User: The target is segregation and condensation protein B (ScpB) from Acidaminococcaceae, part of the machinery that helps bacteria compact and segregate their chromosomes. Its site poses a mixed problem: greasy side chains to cover, with acidic and basic ones among and around them. A binder has to bury the first without leaving the second unanswered. Here are the sequences.
Target sequence: MAISKLGQLEALLFAAGDPLSLDRIASALHLSLNEADDLLSLLSTSYQEEDRGLTLRRVAGGVQAVTKKEAISVIRDLYEKQEQKISNAAMETLAIVAYKQPVTKSEIEAIRGVKVDGVVSTLTEMELIMEVGRKEVMGRPILYGTTEKFLVTFGLESLSALPELPEELLDGVFEREEAADIGRDKESVHEEGVPSLDQTGHE
Starting design, a 76-residue minibinder: DDDDDDDDDDKDTSTLFEIMFKLLILKKLIKKAKEKGNEELIEELKKIGIKLLRMLFEYWYEKSKDEGDFVFFFII

A model of the two together, with the target as the first chain:
């Protein structure tokens, strides 16, 4: 054992880059959950010293080593302040996917009132949304959902951090019933001919 | 030392509260419009709701960028 468990934890978080769950940390270090949690607290405390440039944050259901807020100016000067821009249209579409997932392009278009092919492609390239399945209807269109990178990008612990919305807000612009089934929990629209899934009936 | 970020903290909290408050009001307005069968008003209110959702996600995105700006792996 050349380095301590604390040093191993630090190396693990650095190498991972992305957030690691407590379970994965404990498994990788051969620790119990309590031991891993204690070790994380110890590492977090050690980062509170002024001459440490890193800290820990909890995001996307895991723990991630990040640079301190106080180092922003130094880091940005080095890298000329690159920023990832998300257009208004992409942000609207992303919000719809976050709340209505699993959701098809047609279902998003019904809510937004415009074509979304380009925006969905952009969000997919940014790895903020991904294919999570196919809807079992004619054509078997792709179902989209958000990614772990979405949670990290927006600083969300999990999808449960999203506030509840009025039920009808994202039901789609045509109230009579959207052809595409929307995964809004399926209680506002009655599926009729389109298997909105589980509604009454046989299941 | 702590002088210039007070507006940011107050602004962030106020902004989130305003968005959430407007979403709550919107819920009541949509319910009332639905009881009256005013489909045109319902559709306008839904458009406003999508705009509020965009603002909510923009708030989280900007807040996370302030933290993410010191995230070496995440930004780079």
């Amino acid at each position: 054992m050349a380095i301590s468990k604390l040093g191993q934890l630090e190396a693990l978080l650095f190498a991972a880059g992305d957030p690691l769950s407590l379970d994965r940390i404990a498994s990788a270090l051969h620790l119990s959950l309590n031991e891993a949690d204690d070790l994380l607290s110890l590492l977090s405390t050690s980062y509170q010293e002024e001459d440490r440039g890193l800290t820990l944050r909890r995001v996307a259901g895991g723990v991630q080593a990040v640079t301190k807020k106080e180092a922003i100016s130094v880091i940005r000067d080095l890298y000329e302040k690159q920023e990832q821009k998300i257009s208004n249209a992409a942000m609207e579409t992303l919000a719809i996917v976050a709340y209505k997932q699993p959701v098809t392009k047609s279902e998003i278009e019904a809510i937004r009132g415009v074509k979304v092919d380009g925006v969905v492609s952009t969000l997919t390239e940014m790895e903020l949304i991904m294919e999570v399945g196919r809807k079992e209807v004619m054509g078997r269109p792709i179902l989209y959902g958000t990614t772990e990178k979405f949670l990290v990008t927006f600083g969300l612990e999990s999808l449960s951090a999203l506030p509840e919305l009025p039920e009808e807000l994202l039901d789609g612009v045509f109230e009579r019933e959207e052809a595409a089934d929307i995964g809004r929990d399926k209680e506002s629209v009655h599926e009729e001919g389109v298997p909105s899934l589980d509604q009454t009936g046989h299941e | 030392d702590d002088d210039d970020d007070d507006d940011d903290d107050d602004k962030d909290t106020s902004t989130l509260f305003e968005i959430m408050f407007k979403l709550l009001i919107l819920k009541k307005l949509i319910k009332k419009a639905k009881e009256k069968g005013n489909e045109e008003l319902i559709e306008e209110l839904k458009k406003i709701g999508i705009k509020l959702l965009r603002m909510l996600f923009e708030y989280w995105y900007e807040k996370s960028k302030d933290e993410g700006d010191f995230v070496f792996f995440f930004i780079i």
How does the starting design meet that surface?

Expert: Mostly with two helices. On helix 2, the binder's Phe57 sits among the target's Met91, Ala95, Ala98, Tyr99, Phe150, Phe154 and Leu162, with Leu53, Trp60 and Tyr61 nearby. Binder Arg54 forms a salt bridge with target Glu92, and binder Ser64 hydrogen-bonds to the target's backbone. Helix 1 adds contacts around Pro163, Pro166 and Glu168 of the target. All of this, structures and binding effects alike, comes from a model's calculations, not from experiments.

User: The first mutant combines Arg54→Phe and Ser64→Lys, both on helix 2. What happens?

Expert: Predicted affinity is much lower with these two substitutions, so the starting design remains the best design so far. Arg54 touches Asn88, Met91 and Glu92 of the target and pairs with Glu92; Phe54 keeps Glu92 as a neighbor, adds Ile96, and has no charge to offer. Ser64 hydrogen-bonds to the backbone of Val152 and Thr153, and Lys64 loses both bonds. The pose shifts too. Lost polar partners probably contribute, but the pair can't be split.

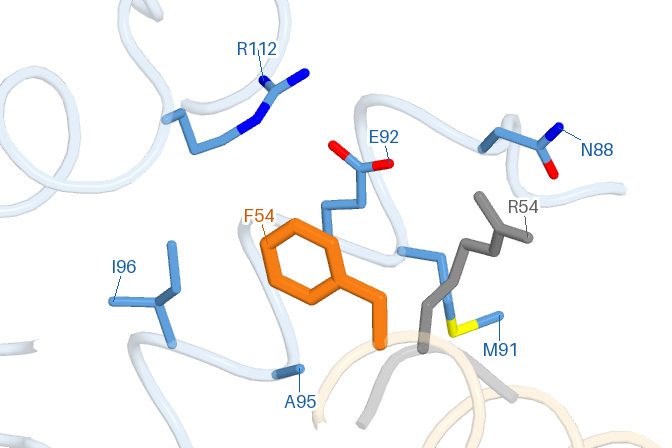
Arg54→Phe in close-up, with the old side chain in gray, the new one in orange and target residues including Asn88, Met91 and Glu92 in blue. In every panel, a dashed line is a polar contact in that particular model; only those that persist from model to model count as bonds in the text.

User: Next, Ile50→Met with Asp69→Gly. Residue 50 lies against the target's Glu92 and Ile111, while Asp69 is near the end of helix 2.

Expert: Predicted binding is essentially unchanged, and neither substitution is kept. Met50 still meets Glu92 but trades Ile111 for Ile96. Residue 69 makes only marginal contact with the target around Thr67, before and after. One flexible greasy side chain replacing another at position 50 plausibly costs little.

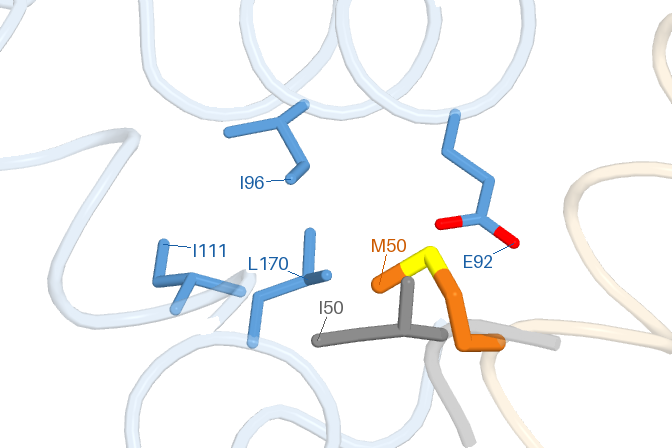
Ile50→Met beside target residues Glu92, Ile96, Ile111 and Leu170.

User: Now Arg54→His, together with Phe73→Met near the binder's C-terminal end.

Expert: This mutant is a poorer predicted binder, so both substitutions are dropped. His54 stays near Asn88, Met91 and Glu92 and gains a hydrogen bond to Asn88, but the salt bridge with Glu92 is gone. Phe73 only grazes target Phe14, and Met73 loses even that. The missing salt bridge is the likelier cause, though the test doesn't isolate it.

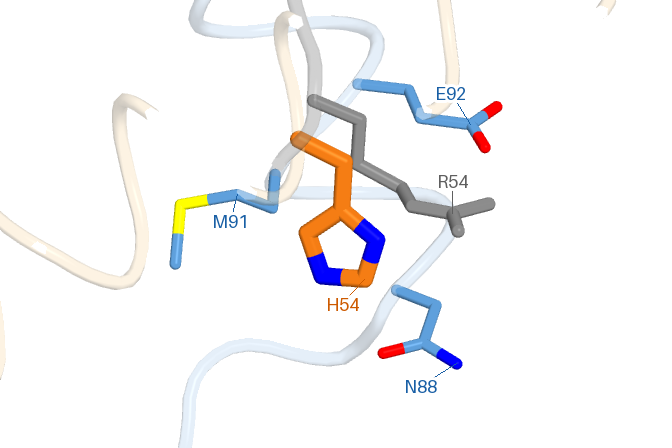
Arg54→His beside target residues Asn88, Met91 and Glu92.

User: What about Leu45→Phe and Val71→Ile? Both are on helix 2, and neither original residue has a steady contact with the target.

Expert: The calculation sees no real difference, and the best design so far stays as it is. Phe45 still finds no target partner, and Ile71 gains only a faint touch on Ile75. Swapping greasy residues that do so little at the interface would be expected to matter little.

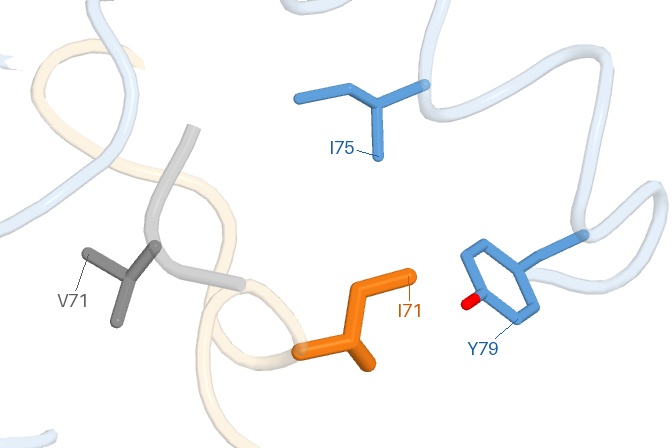
Val71→Ile near target residues Ile75 and Tyr79, with the old binder laid onto the new pose.

User: The next mutant changes two greasy contacts on helix 2: Leu53→Tyr and Phe57→Val. Leu53 meets the target's Leu165, Leu169 and Leu170.

Expert: It is strongly disfavored by the calculation, and neither substitution carries forward. The model can't settle on a reliable placement for this mutant, so its new contacts can't be read. What is at stake is clear from the old ones: Phe57 alone touches seven target residues, and valine is much smaller. That loss of greasy bulk may well hurt, but Leu53→Tyr could share the blame.

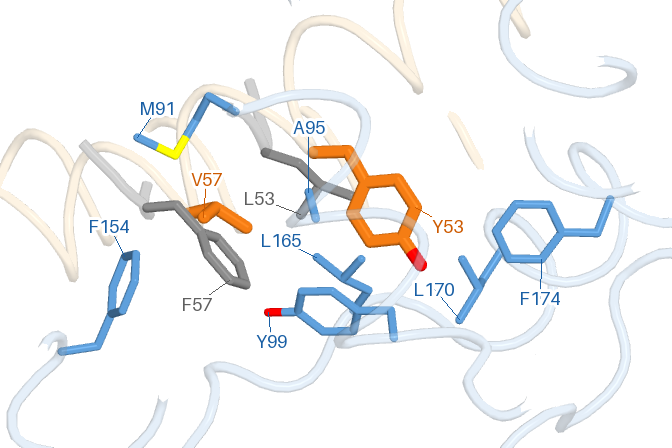
Phe57→Val and Leu53→Tyr, with target residues including Met91, Tyr99, Phe154 and Leu165.

User: Then a single substitution, Tyr61→Phe. Tyr61 sits against the target's Ile86, Met91, Thr153 and Phe154, and its side chain hydrogen-bonds to the backbone of Gln84. Does removing the hydroxyl matter?

Expert: Apparently not: predicted affinity is about the same, and Tyr61 stays in the best design so far. Phe61 gives up the hydrogen bond but keeps all four neighbors and still touches Gln84. The aromatic ring seems to count for more here than the hydroxyl.

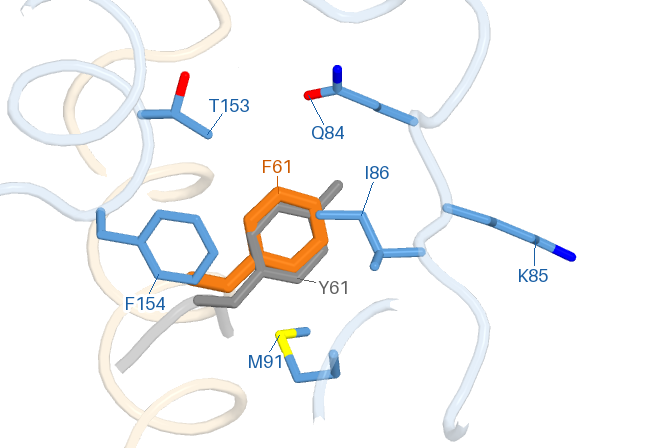
Tyr61→Phe among target residues Gln84, Ile86, Met91, Thr153 and Phe154.

User: And at the same place, Tyr61→Gln?

Expert: That one is expected to be a weaker binder, and it is not kept. Gln61 retains only Phe154 of the old neighbors, loses the hydrogen bond to Gln84, and comes with a shifted pose. Since Phe61 also lacks that bond without penalty, the likelier problem is a polar, non-aromatic side chain among greasy neighbors.

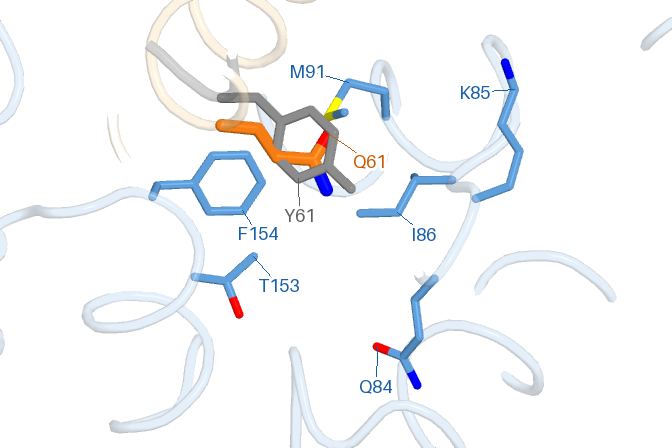
Tyr61→Gln beside target residues Gln84, Ile86, Met91, Thr153 and Phe154.

User: Over to helix 1, with Lys34→Tyr. Lys34 pairs with the target's Glu168.

Expert: Predicted binding is unchanged, and Lys34 remains. Tyr34 loses the salt bridge yet still lies against Glu168. The contact that remains may make up for the lost charge pair, or that pair may be worth little to begin with.

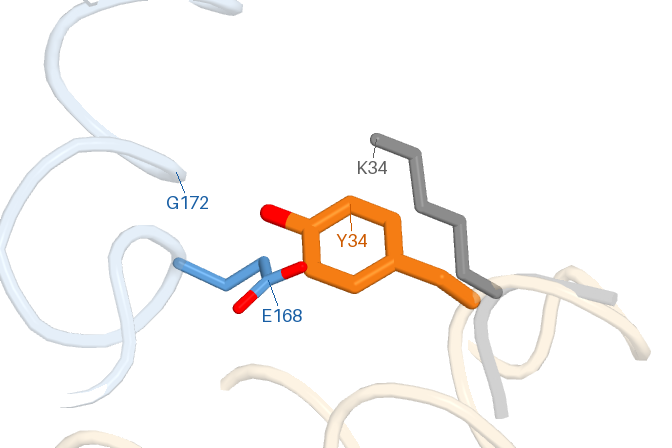
Lys34→Tyr near target residues Glu168 and Gly172.

User: Arg54 again, this time Arg54→Lys, alongside Ile76→Val at the C-terminal tip. Lysine keeps the positive charge.

Expert: Even so, this mutant is a poorer predicted binder, and both substitutions are set aside. Lys54 still touches Asn88, Met91 and Glu92, but the modelled salt bridge with Glu92 disappears. The pose also shifts, and Lys34 lets go of Glu168. Residue 76 has no steady target contact either way. Positive charge alone seems not to be enough at position 54; the pairing with Glu92 may be what counts.

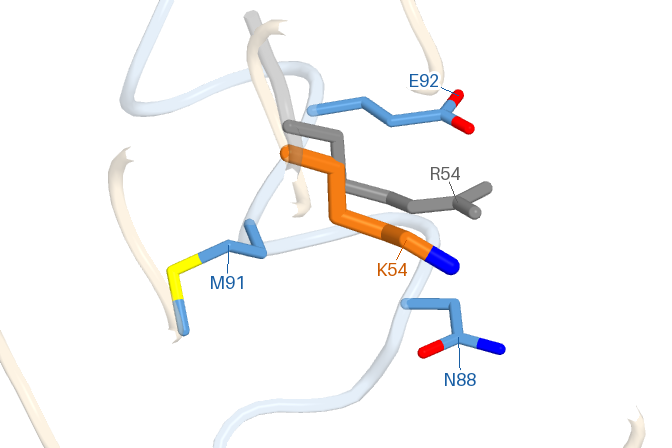
Arg54→Lys beside target residues Asn88, Met91 and Glu92.

User: Can Ile76→Val be judged by itself?

Expert: It can, and on its own it leaves predicted affinity about where it was. The best design so far keeps Ile76. Neither version of the residue steadily touches the target, although Ile50 loses its contact with Ile111. This makes Arg54→Lys the probable source of the previous mutant's loss.

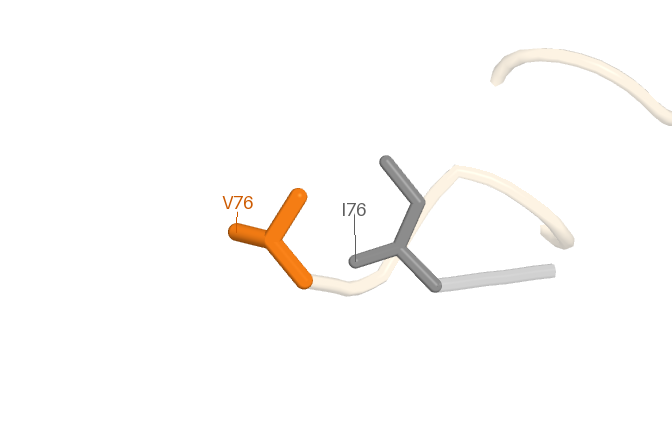
Ile76→Val at the binder's C-terminal tip, with the old binder laid onto the new pose and no target residue close enough to be drawn.

User: The next mutant pairs Lys27→Ala on helix 1 with Trp60→Tyr on helix 2. Lys27 rests on the target's Pro166; Trp60 meets Phe154, Leu156, Leu162 and Pro163.

Expert: Predicted binding is improved, and both substitutions carry forward into a new best design so far. Ala27 still touches Pro166, and Tyr60 keeps all its neighbors except Leu162. In a shifted pose, Leu23 and Leu26 now reach Leu169, and Lys31 reaches Glu168, while Lys34 loses Glu168. Smaller side chains may let helix 1 settle closer, but which substitution helps is not separable.

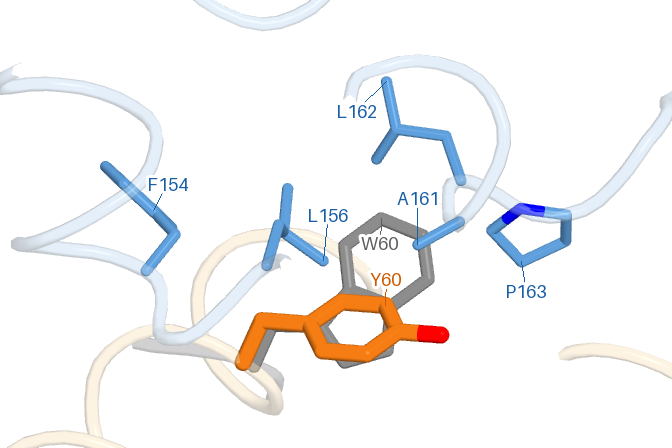
Trp60→Tyr among target residues Phe154, Leu156, Ala161, Leu162 and Pro163.

User: From there, Lys46→Glu and Tyr61→Met. In this new design, Lys46 touches the target's Gly172 and pairs with Glu177.

Expert: The calculation disfavors this mutant, so both substitutions are discarded. Glu46 finds a new partner in Arg176, so a salt bridge exists either way. Met61 keeps Met91, Thr153 and Phe154 but loses Ile86 and the hydrogen bond to Gln84. Elsewhere, Ser64 loses a hydrogen bond to the backbone of Gly155. Losing the aromatic ring at 61 is a plausible cause, but not a proven one, because the charge at 46 flips as well.

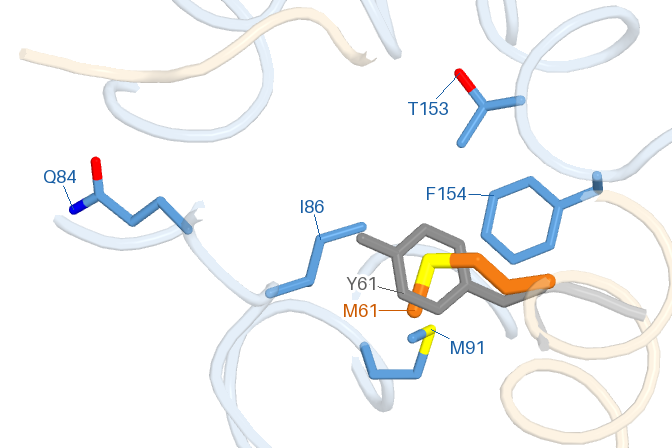
Tyr61→Met beside target residues Gln84, Ile86, Met91, Thr153 and Phe154.

User: Ile50→Val is a gentler change. What does it do alone?

Expert: Very little: predicted affinity is unchanged, and Ile50 stays. Val50 keeps Glu92 but no longer reaches Ile111. The shorter greasy side chain seems to be tolerated.

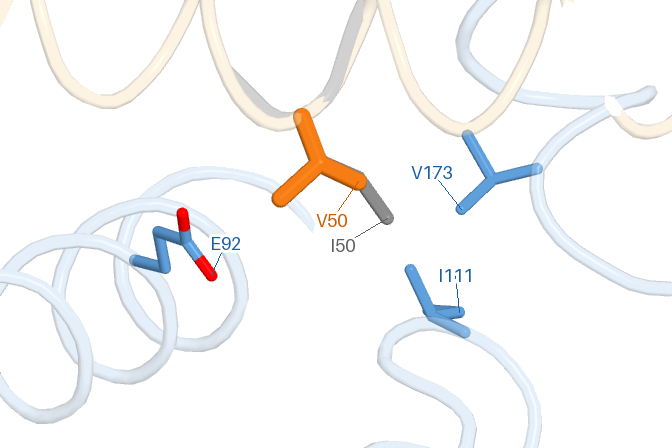
Ile50→Val near target residues Glu92, Ile111 and Val173.

User: Now Leu24→Glu on helix 1, a greasy residue swapped for a charged one. Leu24 has only a slight touch on the target's Pro166.

Expert: This mutant is a better predicted binder, and Glu24 joins the best design so far. Its direct contacts don't explain the gain, since Glu24 touches Pro166 as lightly as Leu24 does, though the pose shifts. One possibility is that a charged residue simply suits a spot with so little greasy contact.

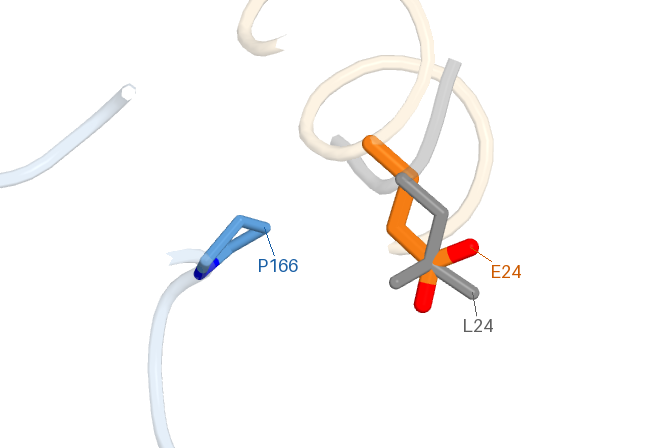
Leu24→Glu near target residue Pro166.

User: Phe74→Tyr, near the C-terminus, adds a hydroxyl to a residue with no steady target contact. Is that useful?

Expert: Not measurably in the predictions: binding comes out the same, and Phe74 is retained. Tyr74 does gain a hydrogen bond to the target's Arg76 and a contact with Glu83. Against that, the binder's Glu62 now lies near Glu83, and like charges repel, which may offset the gain.

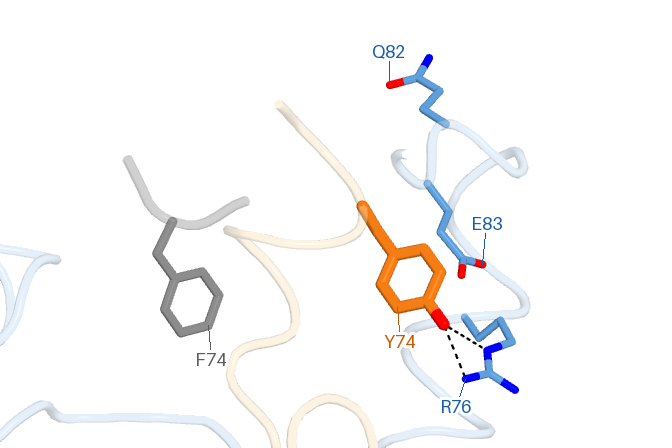
Phe74→Tyr near target residues Arg76, Gln82 and Glu83, with the old binder laid onto the new pose.

User: Two tyrosines next: Leu23→Tyr on helix 1 and Ile50→Tyr on helix 2.

Expert: Predicted affinity is far lower, and neither substitution is kept. The contacts don't show why. Tyr23 keeps Leu169 and adds Leu165 and Pro166; Tyr50 gains hydrogen bonds to the backbone of Ile111 and Val173, though it loses Glu92. Tyrosine's bulk may fit poorly at one or both places, but the contacts can't confirm it.

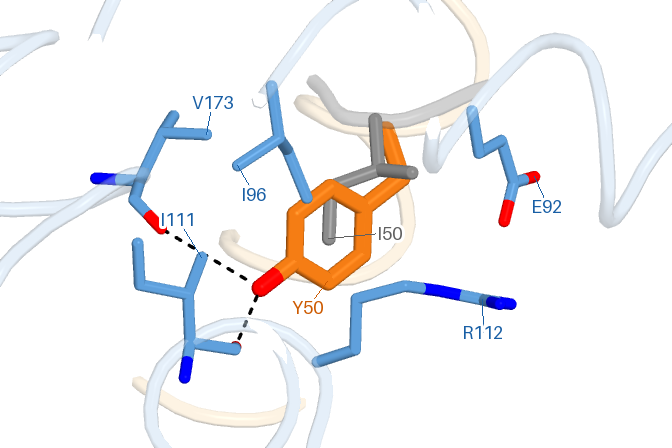
Ile50→Tyr near target residues Glu92, Ile96, Ile111, Arg112 and Val173.

User: Does Tyr61→Phe behave differently in the current design, where Tyr61 no longer hydrogen-bonds to Gln84?

Expert: No, predicted binding is again unchanged, and Tyr61 stays. Phe61 touches the same Ile86, Met91, Thr153 and Phe154. With no hydrogen bond to lose and the ring preserved, little change is what one would expect.

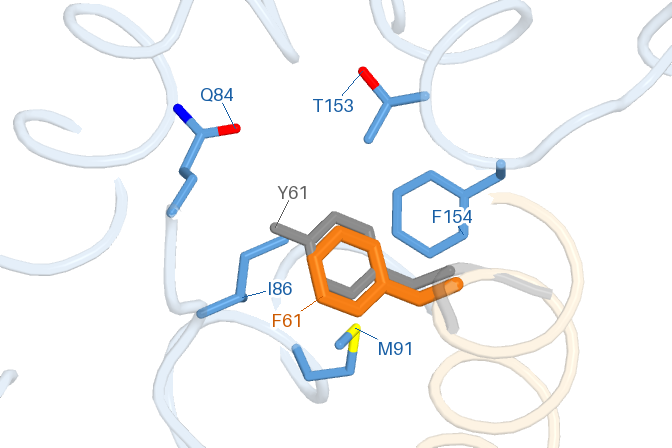
Tyr61→Phe among target residues Gln84, Ile86, Met91, Thr153 and Phe154.

User: And Ser64→Pro? Ser64 now hydrogen-bonds to the target's Arg57 and to the backbone of Val152, Thr153 and Gly155.

Expert: It is expected to be a weaker binder, so Ser64 is retained. Pro64 has no steady target contact, every one of those hydrogen bonds is lost, and the pose shifts. Proline can't supply a side-chain hydrogen bond and tends to disturb a helix, so either effect could be at work.

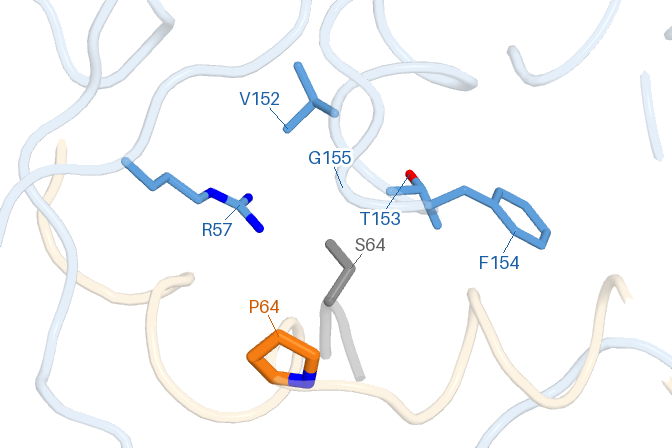
Ser64→Pro near target residues Arg57, Val152, Thr153, Phe154 and Gly155.

User: Which design stands as the overall best, and what does this target want from a binder?

Expert: The overall best is the starting design with Leu24→Glu, Lys27→Ala and Trp60→Tyr, and it is a better predicted binder than the start.
Final design: DDDDDDDDDDKDTSTLFEIMFKLEILAKLIKKAKEKGNEELIEELKKIGIKLLRMLFEYYYEKSKDEGDFVFFFII

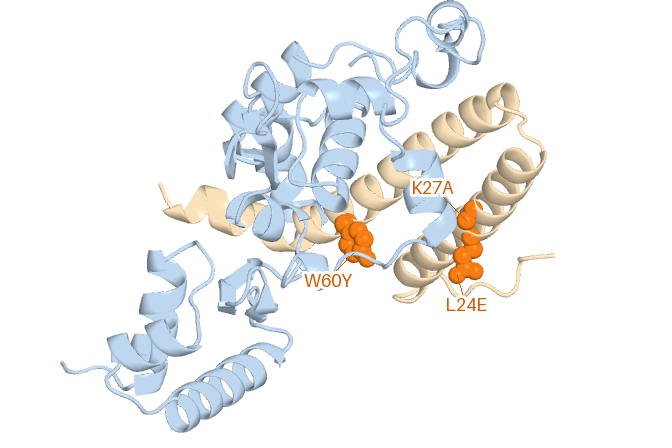
The whole final complex, with the target in pale blue, the binder in pale orange and the side chains that differ from the start as orange spheres.

The predictions favor a helix 2 that carries most of the interface. Position 54 wants arginine, paired with the target's Glu92: phenylalanine, histidine and lysine all lose that salt bridge and all come in mutants that score lower, although each is tested with a partner. Position 61 wants an aromatic ring, with or without the hydroxyl; glutamine is disfavored, and methionine probably is too. Position 64 wants a small side chain that can hydrogen-bond to the target's backbone, as serine does; proline is disfavored, and lysine is suspect.

Position 50 accepts isoleucine, valine and apparently methionine, while tyrosine is a risk. Large greasy residues at 53 and 57 look worth keeping, though they are only tested together. On helix 1, glutamate at 24 is favored by itself, and alanine at 27 is favored alongside tyrosine at 60. Lys34 can lose its charge without a predicted cost, at least in the starting design.

The broader lesson is to match greasy surface with well-fitting greasy or aromatic side chains, to keep the polar partnerships at 54 and 64, and not to assume that more contacts mean stronger predicted binding.